# Side-chain substitutions in a nanobody against a zebra mussel lectin

The starting design was a 116-residue nanobody (VHH) modelled against a C-type lectin domain-containing protein from *Dreissena polymorpha*. All structures and binding effects here are computed predictions, and experiments might show something different.

Target sequence: MRLIIVLSFVVSQCIVSYQQSMTRCPDGWVYFRQSCYQFADEMKFSLTEATHHCSSRHAHLAKVESKAEDLFLQDFAGRLYKHVPDHTFANSFWLGGTDSNIEGIWTWYSDDSDLIYTSWPQGHPGPTGDHQDCLILFAPNNYQWYDFECEILAHPLCEIELNVEAAAVVIG

Starting nanobody: QVQLVESGGGLVQPRGSLRLSCAASGFTERALSMSWYRQAPGKEREMVSTIYFSIGFTNYSDSVKGRFTISRDNAKNTVYLHMNSLKPEDTAVYYCNAESSKGNPWGQGTQVTVSS

The predicted pose of the binder on its target:
């Protein structure tokens, strides 16, 4: 009886922990439409460093695939600084988009998929050959999309997709 | 080392105009942005305008929008603040600031005084 109870408790703890990691966002992350987002506004990194920051948390720089996702990110980023009268570049966030591999062809760094949904302001992305190969949510213009040099320092915006096969595979 | 020197300040009548200049030297790489800030006596330094070089975006505080214009001369390492319709409330020391990978230097400032 005690061994069976202990074994049942251990299995129960594993199942609960596994389900929590698949169905809930980590503490301090924000839930939206089956994804968790970290607005890592205490850190400033180059694109490469920001990518490593997200990877170390089993995440990736945010991949924006819909207008609803884009509007959510813009609104939430703006609310983080709602008490700041002038939003500067210091409030800007890296997304995972780049054309570093092939100039003029924008892909998501995490999976090399093409950008299908885009939200570039008029005149952007800029001319080819200007070395602005990385995608920023640019705070000074209401967190719209701008292309910048990948070496500038901005906040990571990390994403974890919750709808992974493991979240559905508890005991069957 | 990047060094910034402001000029063009002075005494001006209300509704008058001034053009401030910020001459930059020692750039070994392009700055991300250059900004104008101002500080009135007894007040905190506040942002006035910023220009982001790589994307051509300009930003203005609400208090100066429509009256002030920031621009640059690509042939010179110089940024201008064109100030029109000046008010006594615009009286301050005006500073330029650059954001770059080597730091964020400030100029020493130039006094603008709008007579009341």
């Amino acid at each position: 009886m005690r061994l069976i109870i202990v074994l049942s408790f251990v299995v129960s703890q594993c199942i609960v922990s596994y389900q929590q990691s698949m169905t809930r966002c980590p503490d301090g992350w924000v839930y939206f439409r089956q994804s968790c987002y970290q607005f890592a506004d205490e850190m400033k990194f180059s694109l490469t460093e920001a990518t490593h920051h997200c990877s170390s948390r089993h995440a990736h720089l945010a991949k924006v695939e819909s207008k609803a996702e884009d509007l959510f990110l813009q609104d939430f980023a703006g609310r983080l600084y709602k008490h700041v009268p002038d939003h500067t570049f210091a409030n800007s966030f890296w997304l995972g988009g780049t054309d570093s591999n092939i100039e003029g062809i924008w892909t998501w760094y995490s999976d090399d998929s093409d950008l299908i949904y885009t939200s570039w302001p008029q005149g952007h992305p800029g001319p080819t050959g200007d070395h602005q190969d990385c995608l920023i949510l640019f705070a000074p213009n209401n967190y719209q999309w701008y292309d910048f040099e990948c070496e500038i320092l901005a906040h990571p915006l990390c994403e974890i997709e919750l709808n992974v096969e493991a979240a559905a595979v508890v005991i069957g | 080392q990047v060094q910034l020197v402001e000029s063009g300040g002075g005494l001006v009548q209300p509704r008058g105009s001034l053009r401030l200049s910020c001459a930059a030297s020692g750039f070994t790489e392009r700055a991300l942005s250059m900004s104008w800030y101002r500080q009135a006596p007894g007040k905190e330094r506040e942002m006035v305008s910023t220009i982001y070089f790589s994307i051509g975006f300009t930003n203005y505080s609400d208090s100066v929008k429509g009256r002030f214009t920031i621009s640059r001369d690509n042939a010179k390492n110089t940024v201008y603040l064109h100030m029109n319709s000046l008010k006594p409330e615009d009286t301050a020391v005006y500073y330029c600031n650059a954001e770059s990978s080597k730091g964020n230097p400030w100029g020493q400032g130039t006094q603008v005084t709008v007579s009341s």

Residues are numbered sequentially along each chain, not by an antibody scheme. The nanobody's CDR2 loop laid Tyr52, Ile55 and Phe57 across a largely aromatic target patch that included Phe89, Phe138, Pro140, Tyr146 and Phe148. From CDR1, Leu32 joined this packing and Arg30 formed a salt bridge with target Glu149, while framework Met47 rested against target Asp86.

Each trial was compared with the reference, the best design up to that point.

## Trial 1: Arg30→Lys, Tyr52→Ile, Phe57→Ala, Asn59→Leu

Binder Arg30 paired with target Glu149, and Asn59 grazed His87 and Pro140. The binder's Tyr52 and Phe57 both covered target Phe138 and Pro140. The variant ranked far worse than the start. It had no reliable pose, possibly because losing both rings left the patch poorly covered.

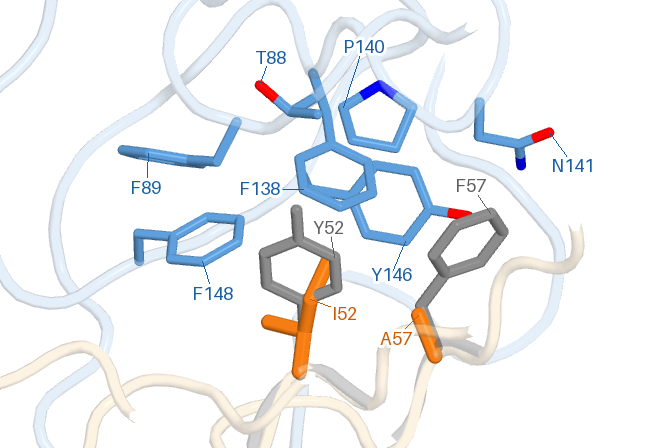
Tyr52→Ile and Phe57→Ala laid onto the reference pose, with old side chains gray, new ones orange, and target residues, including Phe89, Phe138 and Pro140, blue. Each close-up shows one of several predicted models, with close polar atoms joined by dashes; the text counts only contacts that most of the models share.

## Trial 2: Tyr52→Phe, Ser54→Pro, Phe57→His, Asn59→Ala

Binder Tyr52 hydrogen-bonded to the backbone of target Phe89, and binder Ser54 to target Gln132. Predicted affinity fell sharply. The nanobody could not be placed with confidence; removing both hydroxyl groups may have contributed.

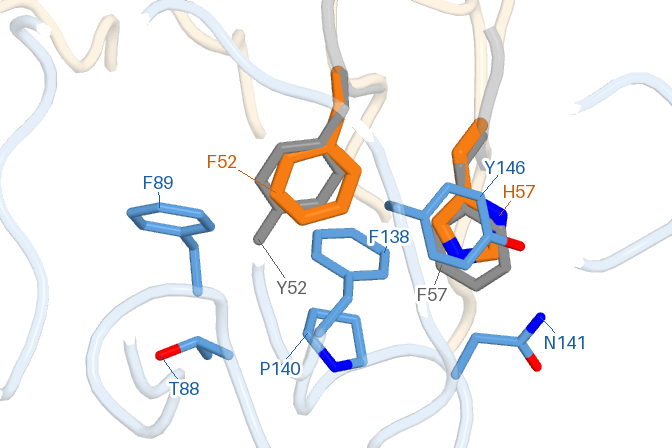
Phe57→His and Tyr52→Phe overlaid on the reference pose near target Phe89, Phe138 and Pro140.

## Trial 3: Leu32→Arg, Tyr52→Gln, Ile55→Pro, Phe57→Trp

All four original residues lay on the target's aromatic patch, with Leu32 and Ile55 sharing target Phe148. The calculation strongly disfavored this set. No dependable pose emerged, perhaps because arginine and glutamine are costly to bury against nonpolar rings.

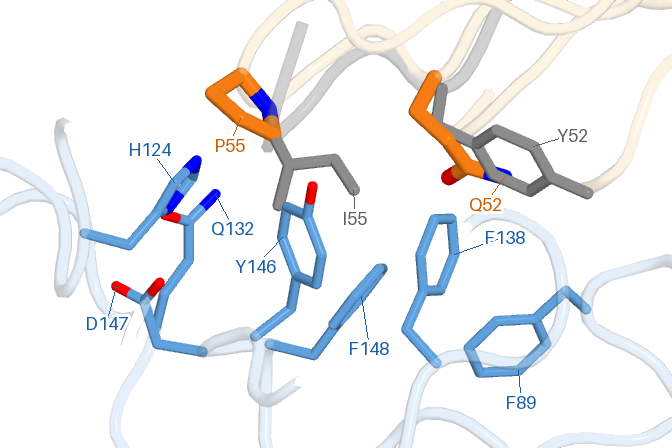
Tyr52→Gln and Ile55→Pro on the reference pose beside target Phe89, Tyr146 and Phe148.

## Trial 4: Tyr52→Arg, Ser54→Arg, Ile55→Leu, Phe57→His

These substitutions spanned CDR2, where Ile55 nestled among target His124, Phe138, Tyr146 and Phe148. They were expected to hurt greatly, so the start remained the reference. The binding geometry was uncertain, and the more polar loop probably suited the patch poorly.

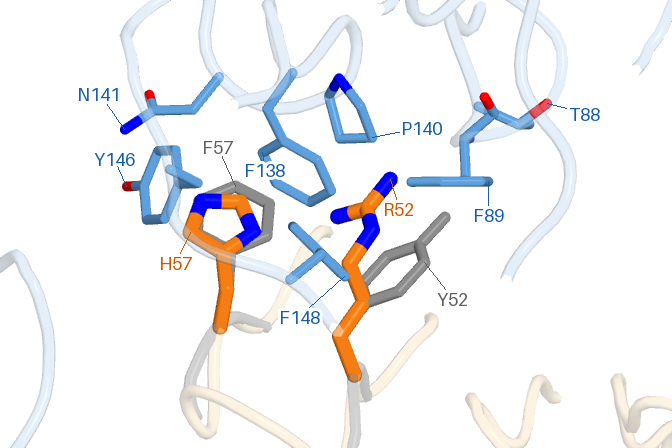
Tyr52→Arg and Phe57→His on the reference pose near target Phe89, Phe138 and Pro140.

## Trial 5: Ala31→Phe, Ser54→Lys

Binder Ala31 had no steady partner, while Ser54 hydrogen-bonded to target Gln132. Predicted affinity rose, and this variant became the reference.

Lys54 formed salt bridges with target Asp133 and Asp147 and lay along Asp147, Phe148 and Glu149. Binder Phe31 made no lasting contact, and Leu32 lost touch with target Ile152. A long, positive side chain reaching an acidic cluster is the likelier explanation, although neither substitution was tested alone.

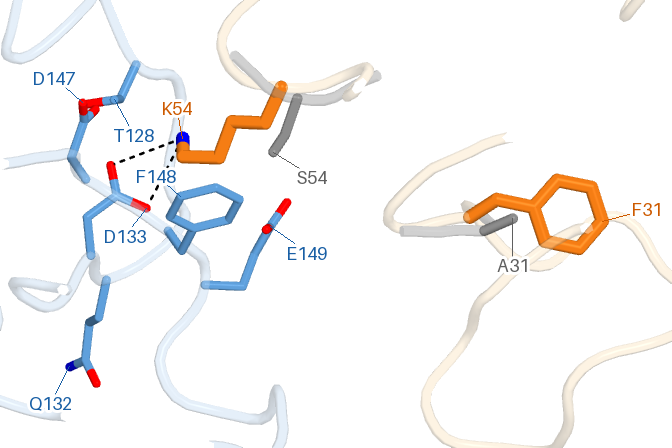
Ser54→Lys and Ala31→Phe with target Gln132, Asp133, Asp147 and Glu149.

## Trial 6: Leu32→Asp, Tyr52→Trp, Ile55→Val, Phe57→Ile

Binder Leu32 touched target Phe89 and Phe148, alongside the three CDR2 residues on the aromatic patch. This combination ranked far below the new reference. It gave no trustworthy pose; a carboxylate facing phenylalanines or an oversized tryptophan could be responsible.

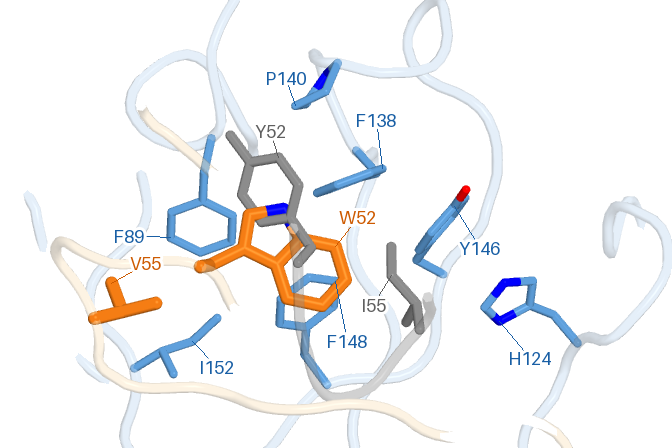
Tyr52→Trp and Ile55→Val near target Phe89, His124, Phe138 and Phe148.

## Trial 7: Leu32→Ile, Ile55→Val, Lys102→Tyr, Gly103→Glu

Binder Leu32 and Ile55 sat on the aromatic patch, whereas Lys102 and Gly103 in CDR3 had no steady contacts. The calculation favored the variant, and all four substitutions passed into the reference.

Ile32 met target Phe89 and Ile152, and Val55 kept target His124, Tyr146 and Phe148 but not Phe138. Tyr102 leaned on target Leu153, while Glu103 stayed free. Unchanged binder residues also shifted: Glu99 gained packing against target Phe89, which Tyr52 lost, and Glu99 and Ser101 gained hydrogen bonds to the target backbone at Ala90 and Leu153, respectively. Closer engagement of CDR3 plausibly explains the gain, though no single substitution can be credited.

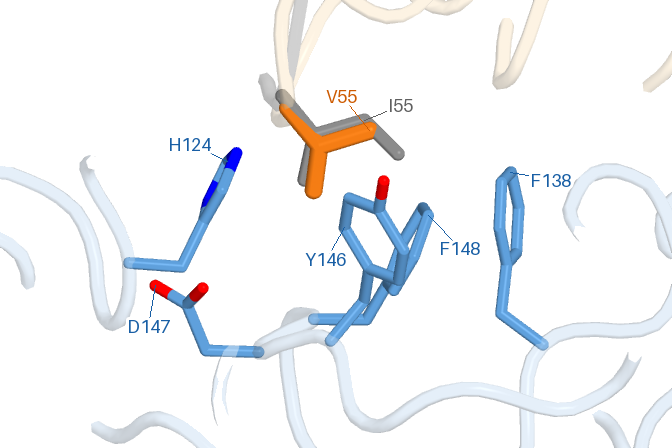
Ile55→Val among target His124, Phe138, Tyr146 and Phe148.

## Trial 8: Ile32→Ala, Tyr102→Phe

Binder Ile32 bridged target Phe89 and Ile152, and Tyr102 contacted target Leu153. Predicted affinity fell steeply.

Ala32 reached only Ile152, and Phe102 had no steady partner. Binder Glu99 lost its Phe89 packing and Ala90 hydrogen bond, and binder Asp62 approached the like-charged target Asp86. Trimming the two side chains seems to have shifted the nanobody and loosened CDR3.

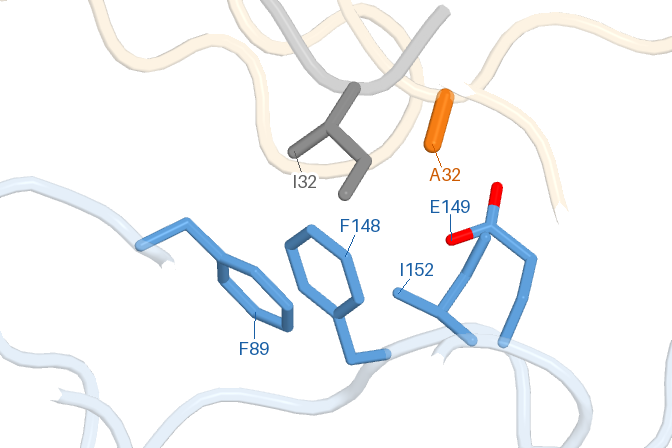
Ile32→Ala beside target Phe89, Phe148 and Ile152.

## Trial 9: Glu29→Ser, Arg30→Ser, Phe53→Pro, Ser101→Arg

Of these binder residues, only Ser101 held the target steadily in the reference, at Leu153. The variant ranked worse.

Arg101 bonded to the backbone of target Glu151 instead. Binder Lys54 switched its salt bridge from target Asp133 to Glu149 and left Phe148, while binder Glu99 stopped packing against target Phe89. The new polar contacts apparently did not repay these losses.

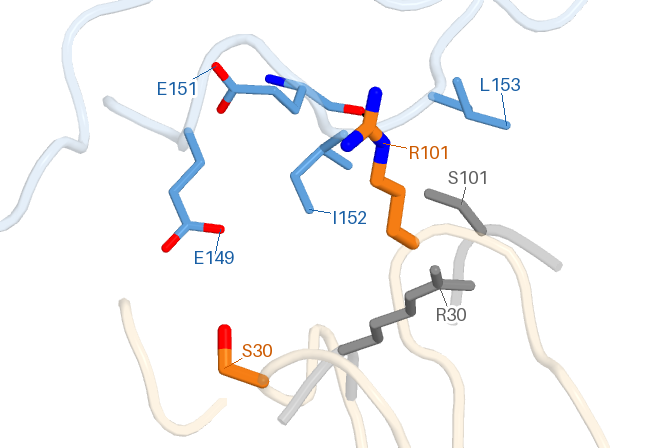
Ser101→Arg and Arg30→Ser with target Glu149, Glu151 and Leu153.

## Trial 10: Tyr52→Arg, Asn59→Asp

Binder Tyr52 bonded to the target's Phe89 backbone and covered Phe138 and Pro140; Asn59 only brushed Pro140. The pair was expected to hurt badly. No reliable pose was found, and losing the tyrosine, which had the larger role, is the more plausible cause.

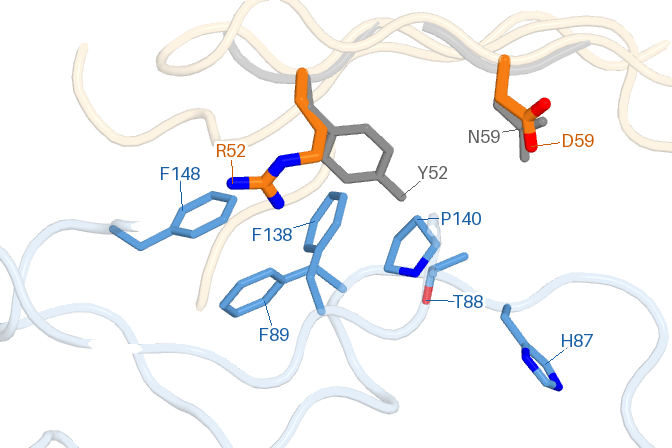
Tyr52→Arg and Asn59→Asp on the reference pose near target Phe89, Phe138 and Pro140.

## Trial 11: Val55→Ile, Phe57→Leu, Glu99→Ile, Tyr102→Arg

Binder Glu99 hydrogen-bonded to target Thr88 and the backbone of Phe89 and Ala90, while the other three residues supplied packing. The calculation heavily disfavored the variant. Its placement was uncertain even with Tyr52 intact, perhaps partly because isoleucine cannot replace glutamate's hydrogen bonds.

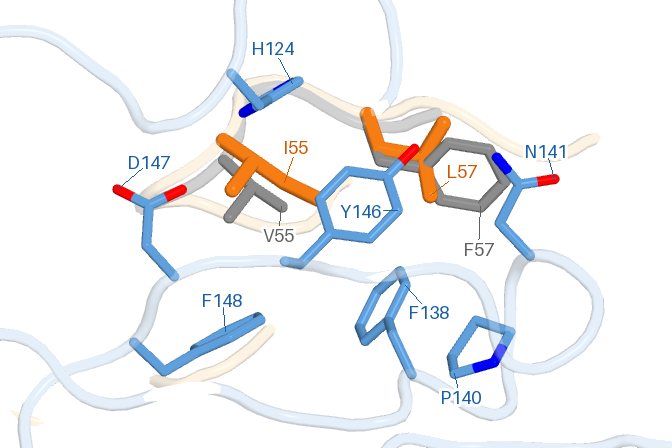
Val55→Ile and Phe57→Leu overlaid on the reference pose beside target His124, Phe138 and Pro140.

## Trial 12: Ile32→Trp, Tyr52→Phe, Ser101→Asp, Tyr102→Phe

Binder Ile32 and Tyr52 engaged target Phe89, and binder Ser101 and Tyr102 held target Leu153. A large fall in predicted affinity followed. With no dependable pose, crowding by tryptophan and the missing hydroxyls are only possible explanations.

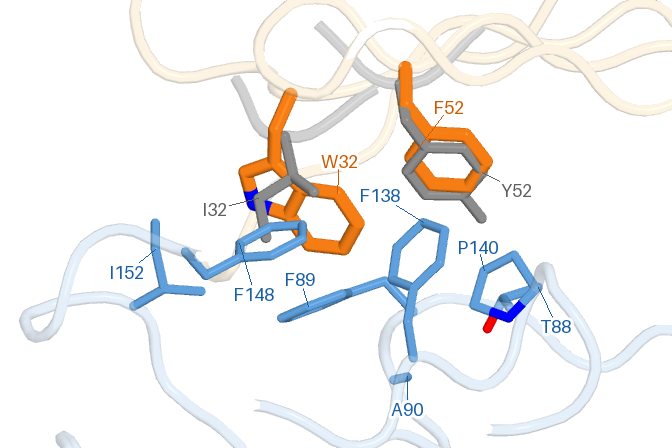
Tyr52→Phe and Ile32→Trp near target Phe89, Phe138 and Ile152.

## Trial 13: Glu29→Ser, Ile32→Leu, Phe53→Leu, Ser101→Arg

Ile32 touched target Phe89 and Ile152, and Ser101 bonded to target Leu153; binder Glu29 and Phe53 lacked steady partners. This design ranked worse.

Leu32 added contact with target Phe148, but Arg101 met Leu153 without the hydrogen bond, and binder Glu99 lost its bond to target Ala90 and its Phe89 packing. As in trial 9, a disturbed CDR3 may have outweighed gains elsewhere.

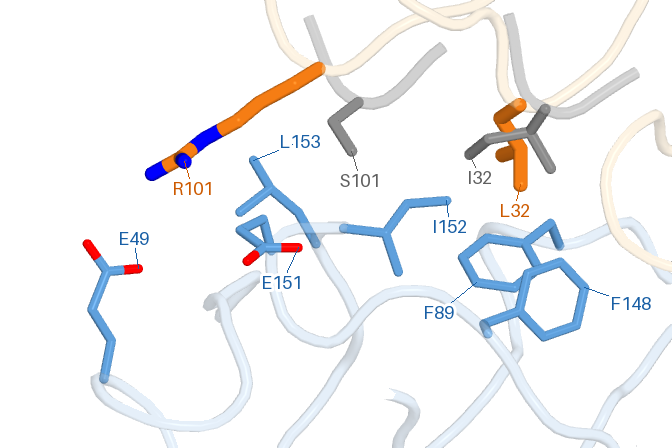
Ile32→Leu and Ser101→Arg with target Phe89, Phe148, Ile152 and Leu153.

## Trial 14: Tyr52→Leu, Phe57→Ile, Glu99→Lys, Ser101→Asp

The two binder rings covered target Phe138 and Pro140, while Glu99 and Ser101 bonded to the target backbone. The set was strongly disfavored by the calculation. No clear pose resulted, plausibly because CDR2 packing and CDR3 hydrogen bonding were disrupted together.

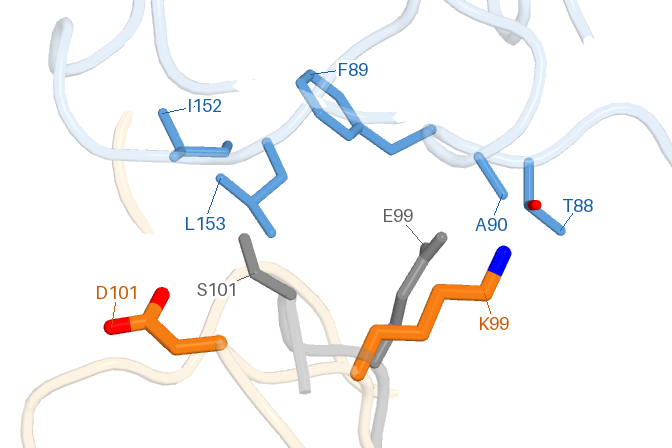
Glu99→Lys and Ser101→Asp on the reference pose near target Thr88, Phe89, Ala90 and Leu153.

## Trial 15: Ile32→Pro, Tyr52→Arg

Binder Ile32 rested against target Phe89, whose backbone bonded to binder Tyr52. The variant ranked far worse. Like the other Arg52 variants, it could not be placed reliably, and proline may also have distorted CDR1.

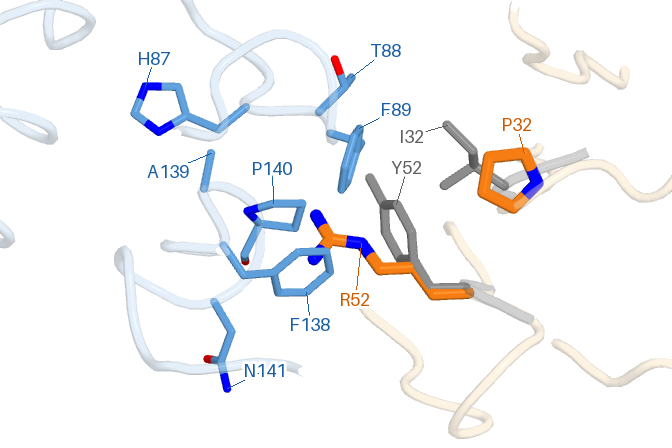
Tyr52→Arg and Ile32→Pro laid onto the reference pose beside target Phe89, Phe138 and Pro140.

## The final design

The best design came from trial 7 and carried Ala31→Phe, Leu32→Ile, Ser54→Lys, Ile55→Val, Lys102→Tyr and Gly103→Glu. It ranked far better than the start, and its interface was predicted with confidence.

Final nanobody: QVQLVESGGGLVQPRGSLRLSCAASGFTERFISMSWYRQAPGKEREMVSTIYFKVGFTNYSDSVKGRFTISRDNAKNTVYLHMNSLKPEDTAVYYCNAESSYENPWGQGTQVTVSS

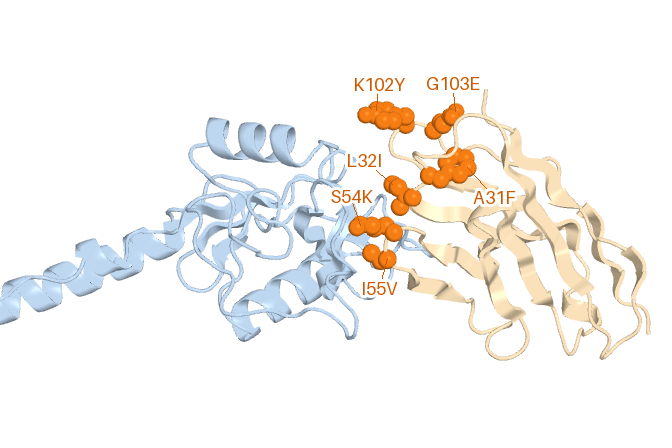
The final complex, with the target pale blue, the binder pale orange and side chains that differ from the start as orange spheres.

## What this target wants from a binder

The predictions favor aromatic Tyr52 and Phe57 on the binder over target Phe138 and Pro140, flanked by medium-sized nonpolar side chains such as Ile32 and Val55. At binder position 54, they favor a lysine that reaches the acidic residues around target Asp133. In CDR3, they favor Glu99 hydrogen-bonding to the target's Thr88–Ala90 loop, with a small, polar Ser101 and a packing Tyr102 at target Leu153.

They argue against charges on the aromatic patch, shrinking position 32 to alanine, replacing Glu99, and putting charged residues at position 101. Every variant that altered Tyr52 or Phe57 ranked far worse, even when a ring was kept. Because substitutions always came in groups, these preferences for individual positions remain inferences.